Changing a minibinder against a Stomoxys calcitrans TNF family protein

The target was the TNF family profile domain-containing protein from Stomoxys calcitrans.

Target sequence: MAAKKHWSYELIDMTFYTSNTDILEVEYEVKRISRGRYGFSGFLDFKTDLDDSVLVDVSLKRSQRREGPYRDTSMKAPNVTLSTAMNVYYKLMIMDTVAECCENAPVFKKRFETPLTKRRVIINECEMSQDGMPLIMPDGFYLLRTSFFGDNFHAYLDTLILITNE

Starting binder sequence: MTEEEKAAKIKELEENLKDWIAELEIELKRKESLTSSEKTNAANRALFEEQVAFAISMFKDGLIRLN

Predicted complex (target, then binder):
């Protein structure tokens, strides 16, 4: 027996919104790689350099039902700078995965420095890493939202996952 | 995994936690510089403490995964 039961996940839905496709354009979809394995593919097109005038909101909310109500978990970072979002959440939970499955993803060794330069990130069947998530996750529907707020745009990326424990 | 590999991974986890907390401190100082409101600053500090607790829990999870 592992020290703890391992949760599994199912990717239910992914959505995105941008108020200004001249700044950020996002398209991706979920595809089943094989039984029980899901990957997402698409692109994130940063059409201009972004700096710390952009604020980021990261939240993970949980509900017992797909329809809600969704309640905050302890993973939240409202209104942080782009630098903070990159150096805390991206670096520690996401970067290793996207370095392997994306083209042009930002990769850095020590500390991210602004700007996040104009680039088109190509996403090639990225799978969510369990290592970047808590060891214990109660059953339920989890909504991960990452939001960007700039002078002339706002955007969000939503991922809805179902967590089940054996 | 060898004891040497495990020690290196533990050191990496410790450095990541240290860096995580340092970045959260920078963010807290930034938010404190934006306002003198006692209520807002108390809320931001409470959030900072919650974020640090989460970072510590993720560090502990990482240690458990090595076993």
């Amino acid at each position: 027996m592992a020290a703890k039961k391992h949760w599994s996940y199912e990717l239910i839905d992914m959505t995105f919104y941008t108020s200004n496709t001249d700044i950020l354009e996002v398209e991706y979809e979920v595809k089943r790689i094989s039984r029980g394995r899901y990957g997402f593919s698409g692109f994130l097109d940063f059409k201009t350099d972004l700096d710390d005038s952009v604020l980021v909101d990261v939240s993970l909310k949980r509900s017992q039902r797909r329809e809600g109500p969704y309640r905050d978990t302890s993973m939240k970072a409202p209104n942080v700078t782009l630098s903070t979002a990159m150096n805390v959440y991206y670096k520690l939970m996401i970067m290793d995965t996207v370095a392997e499955c994306c083209e042009n993803a930002p990769v850095f060794k020590k500390r991210f420095e602004t700007p996040l330069t104009k680039r088109r990130v190509i996403i090639n069947e990225c799978e969510m890493s369990q290592d970047g998530m808590p060891l214990i996750m109660p059953d339920g529907f989890y909504l991960l939202r990452t939001s960007f707020f700039g002078d002339n745009f706002h955007a969000y990326l939503d991922t809805l996952i179902l967590i089940t424990n054996e | 995994m060898t004891e040497e590999e495990k020690a290196a991974k533990i050191k990496e986890l410790e450095e990541n936690l240290k860096d995580w907390i340092a970045e959260l401190e920078i963010e807290l100082k930034r938010k404190e510089s934006l306002t003198s409101s006692e209520k807002t600053n108390a809320a931001n500090r409470a959030l900072f403490e919650e974020q640090v607790a989460f970072a510590i829990s993720m560090f502990k999870d990482g240690l458990i995964r090595l076993n």

All structures and binding effects described here were inferred by computation, and none was observed experimentally.

The first design changed D to L at position 61, and this variant showed far poorer predicted binding than the start. D61, on the binder's second helix, had lain against target L135 and hydrogen-bonded to its backbone. A leucine side chain cannot make that bond, which may explain why the model found no convincing placement for the binder.

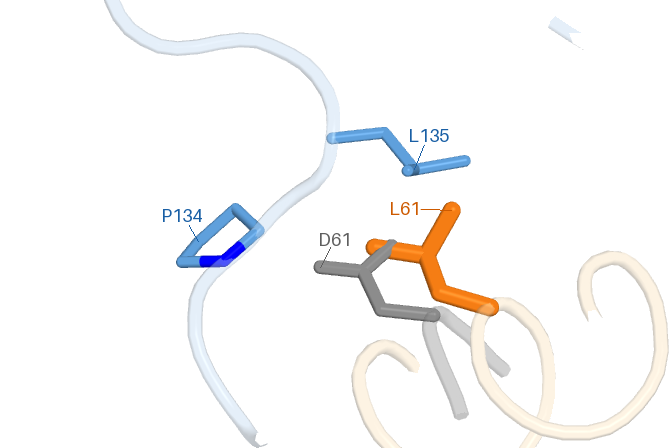
D to L at position 61 near target P134 and L135, with the old side chain gray, the new one orange and target residues blue. Each close-up shows one of several predicted models, with close polar atoms joined by dashes; the text counts only contacts that most of the models share.

The next design changed K to R at position 31, Q to M at position 51 and F to D at position 54. From what the model said, these likely weakened binding greatly, and no reliable complex emerged. Binder K31 and Q51 had hydrogen-bonded to the backbone of target P78 and K76, respectively, while F54 rested on target S74, M75 and P134. Putting a charge on that largely nonpolar patch could be costly, but the changes were not separated.

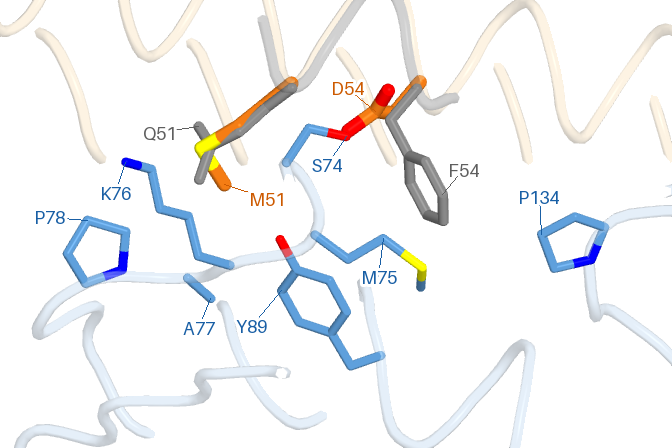
Q to M at position 51 and F to D at position 54, with target S74 through P78, Y89 and P134.

Changing R to V at position 30 was predicted to be very harmful to binding. From the binder's first helix, R30 had reached the backbone of target N79 with a hydrogen bond and leaned on T81. The short, nonpolar valine probably could not replace either role, and the binder's position became uncertain.

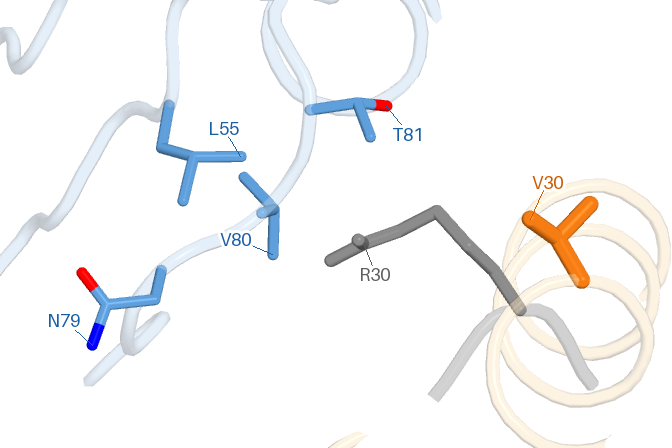
R to V at position 30, with target L55, N79, V80 and T81.

Changing N to M at position 16, E to H at position 23 and Q to Y at position 51 brought a large computed loss in binding. Binder N16 had no lasting contact, but E23 had touched target N87 and V88 and formed a salt bridge with R111. Removing that charge or putting a ring in place of Q51 might have mattered, though without a dependable complex neither could be singled out.

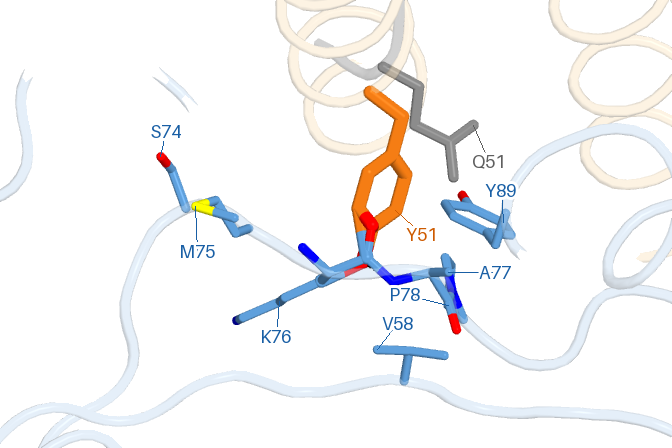
Q to Y at position 51, with target V58, S74 through P78 and Y89.

With D to Q at position 19, M to F at position 58 and R to Q at position 65, the binder was predicted to fall far short of the running best, still the start. Binder D19 had only grazed target K91, whereas M58 lay against target M133 and P134. Binder R65 had paired with target D131, touched L135 and hydrogen-bonded to the backbone of Q130 and M133. Losing arginine's charge and reach was a plausible cause, but the model could not place this variant securely.

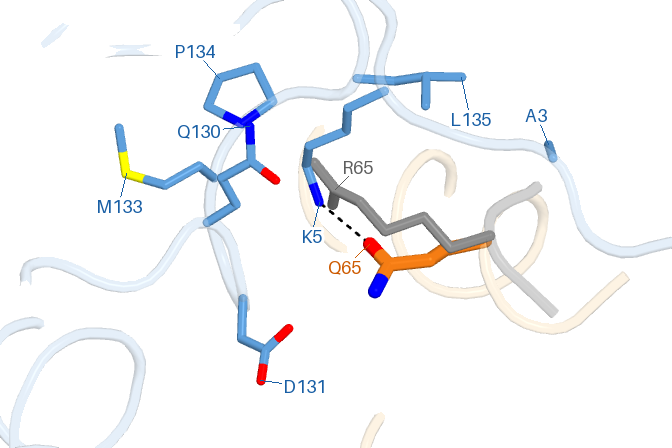
R to Q at position 65, with target Q130, D131 and M133 through L135 among the neighbors.

Changing K to M at position 31 was likely, relative to the running best, highly detrimental to binding. The lysine had hydrogen-bonded to the backbone of target P78, while methionine merely brushed P78 and N79. Since the side chains are of similar length, the missing amino group was probably what counted.

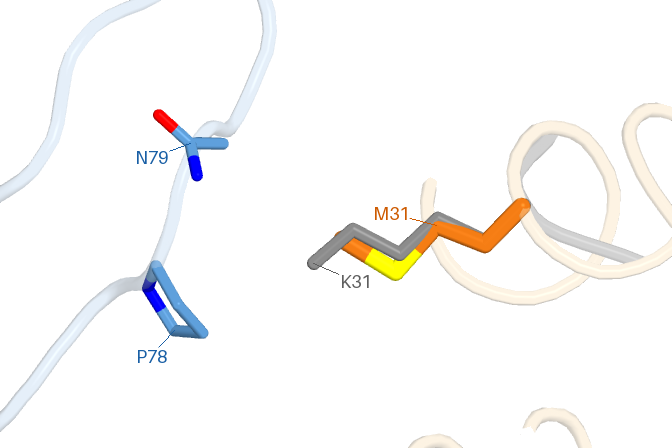
K to M at position 31, with target P78 and N79.

The variant with Q to M at position 51 and G to R at position 62 showed better predicted binding. Binder M51 traded the glutamine's backbone bond with target K76 for packing against A77. Where glycine had made no regular contact, R62 hydrogen-bonded to the backbone of target L92. Binder E27 also gained a backbone bond to target T81, and F54 shifted from target P134 to M93. Neither change could take the credit alone, but methionine at 51 was evidently tolerable here, despite its earlier showing alongside other changes. Both were carried into the new running best.

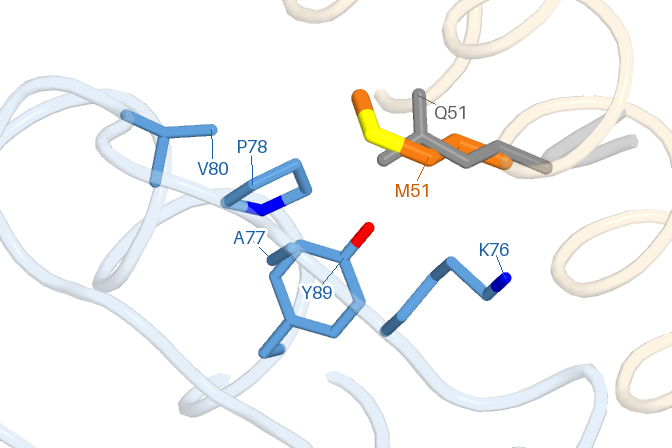
Q to M at position 51, with target K76, A77, P78, V80 and Y89.

For E to K at position 50 with D to E at position 61, the model pointed to much weaker binding. Binder E50 had formed a salt bridge with target K76, and K50 made no stable contact, as one might expect of like charges. E61 kept the backbone bond to target L135 and also touched P134. However, binder F54, I64 and R65 lost contacts with target S74, L135 and Q130, respectively, so the charge reversal may not have been the whole story.

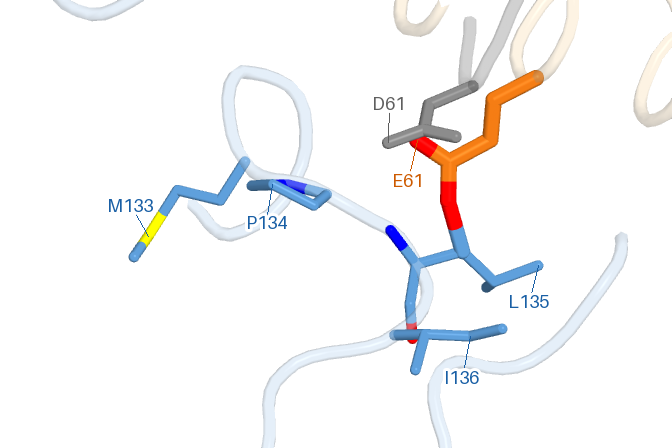
D to E at position 61, with target M133 through I136.

Changing E to Q at position 27 and M to S at position 58 was very damaging to predicted binding, leaving no trustworthy complex. Binder E27 had lain against target V80 and T84 and hydrogen-bonded to T81 and T84, while M58 nestled among target L92, M133 and P134. Glutamine is a weaker hydrogen-bond acceptor than glutamate, and serine is too small to fill methionine's space, so either could have contributed.

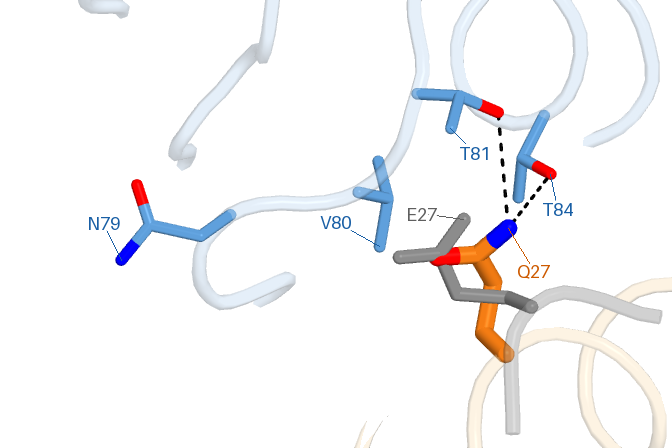
E to Q at position 27, with target N79, V80, T81 and T84.

The computed consequence of M to Y at position 58 was a loss in binding. Tyrosine touched target M93 instead of L92, M133 and P134. Binder N16, W20 and M51 picked up contacts, but L24 left target V88, I64 left target L135, and R62 lost its bond to target L92. The rigid ring seemed to suit this spot less well than a flexible methionine.

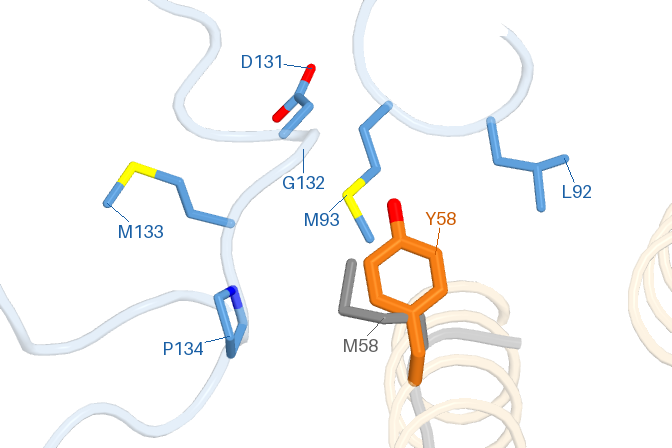
M to Y at position 58, with target L92, M93 and D131 through P134.

With I to T at position 10, the binder appeared in the model to roughly match the running best. Neither side chain at this first-helix position engaged the target consistently, which fitted the result. The change was not kept.

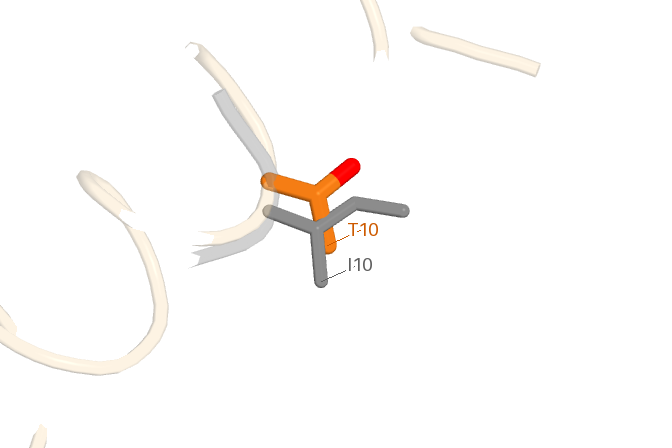
I to T at position 10, with no target residue close enough to draw.

Changing W to Y at position 20, E to L at position 32 and N to Q at position 67 was likely beneficial for binding, relative to the running best. Binder Y20 kept the tryptophan's packing against target V88 and L92 and added K91, although binder F54 slipped off target S74. Positions 32 and 67 had no persistent target contact before or after. The smaller ring may have sat better on this target helix, but it was never tested alone. All three changes went into the new running best.

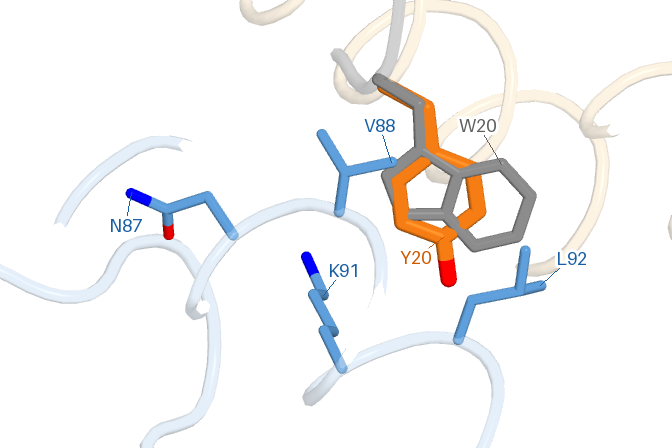
W to Y at position 20, with target N87, V88, K91 and L92.

The variant with A to I at position 55 showed improved binding in the prediction. Alanine had made no sustained contact, whereas isoleucine reached from the second helix to target V88, and binder F54 regained target S74. The larger hydrophobic side chain probably filled spare room beside the valine. This design became the running best.

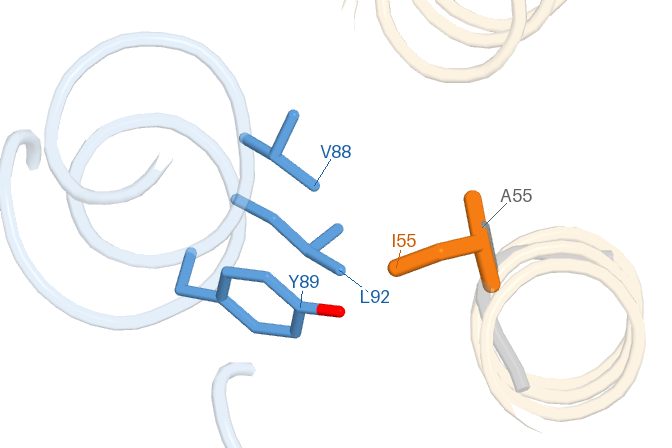
A to I at position 55, with target V88, Y89 and L92.

Changing D to S at position 19, E to L at position 23 and D to E at position 61 likely diminished binding, according to the model. Binder D19, by now paired with target K110, lost that salt bridge. L23 still touched target N87 and V88 but could not pair with R111, while E61 again held on to target L135. Binder N16 gained a hydrogen bond to target K91, but Y20, L24 and M51 each lost some packing. Stripping acidic partners from the target's basic loop was a reasonable, unproven explanation.

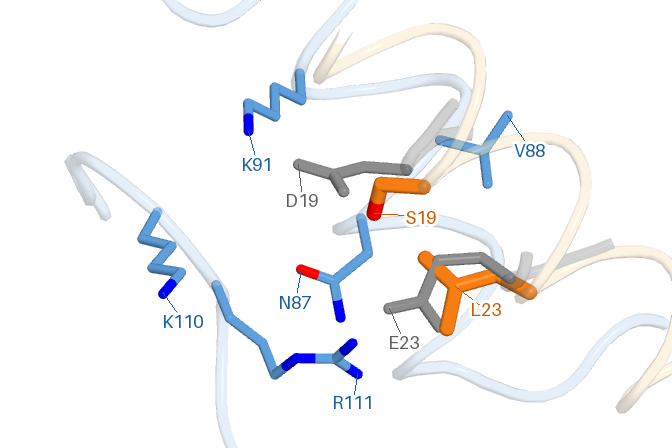
E to L at position 23 and D to S at position 19, with target N87, V88, K91, K110 and R111.

Changing E to A at position 27, L to M at position 47 and L to D at position 66 was computed to harm binding severely. Binder A27 still touched target T84 but gave up V80 and the hydrogen bonds to T81 and T84. M47 lay against target K76 and P78 as leucine had, and position 66 stayed out of contact. Elsewhere, binder Y20 and M51 gained contacts while R62 and R65 lost some. Suspicion fell on losing the glutamate, though that change was not isolated.

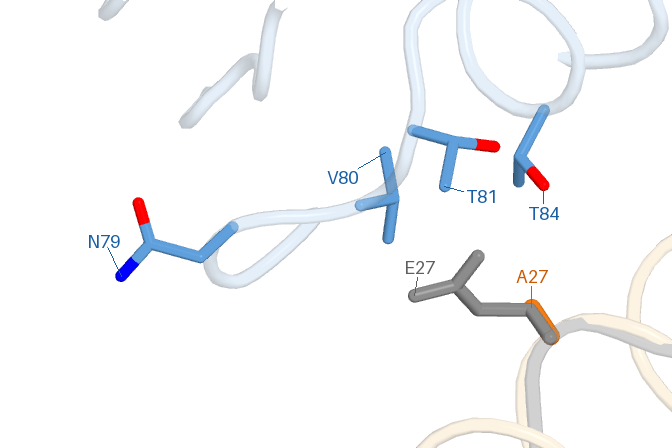
E to A at position 27, with target N79, V80, T81 and T84.

Changing R to H at position 30 and D to Y at position 61 led to a predicted loss in binding. Binder H30 lacked the arginine's bond to target N79 and scarcely reached T81. Y61 lay on target P134 and abandoned L135. Nearby, binder K31 moved its backbone bond from target P78 to N79, and L47 and M51 lost packing while F54 gained some. As with valine at 30 and leucine at 61, the missing backbone bonds probably mattered.

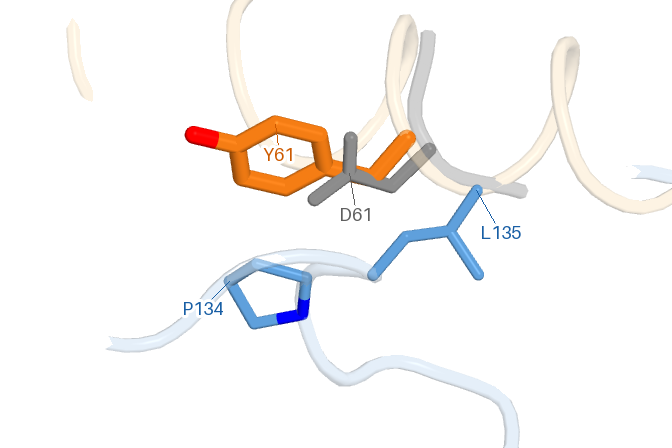
D to Y at position 61, with target P134 and L135.

The best design overall was the one that introduced I55, and it also carried Y20, L32, M51, R62 and Q67. It was predicted to bind far better than the start, with a confidently modelled interface.

Its sequence: MTEEEKAAKIKELEENLKDYIAELEIELKRKLSLTSSEKTNAANRALFEEMVAFIISMFKDRLIRLQ

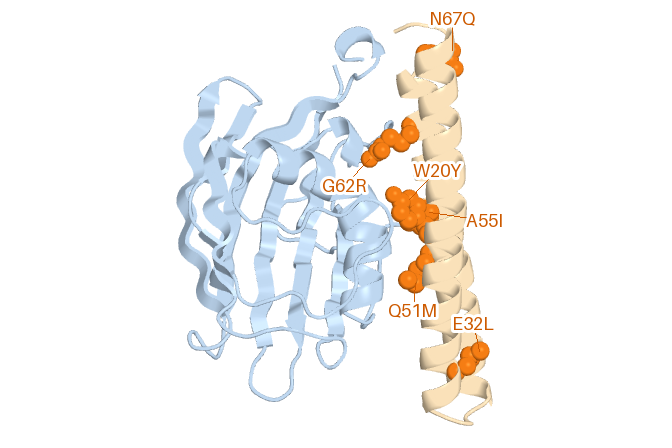
The final complex, with the target pale blue, the binder pale orange and side chains that differ from the start as orange spheres.

Taken together, the predictions favored a hydrophobic center on the target's V88 to M93 stretch and its neighboring loops. The binder supplied aromatic rings at 20 and 54, aliphatic side chains at 24 and 55, and flexible methionines at 51 and 58, flanked by L47 and I64. Added bulk helped at 55, while tyrosine at 58 did not.

Around that center, the predictions favored polar side chains able to reach the target's backbone: binder E27, R30 and K31 for the target's P78 to T81 loop, and D61, R62 and R65 for target L92 and Q130 to L135. They also favored matched charges, with binder D19, E23, E50 and R65 facing target K110, R111, K76 and D131, respectively, although those pairs were only tested in combined changes. The clearest thing to avoid was a nonpolar replacement at 30, 31 or 61, each of which alone caused a large predicted loss.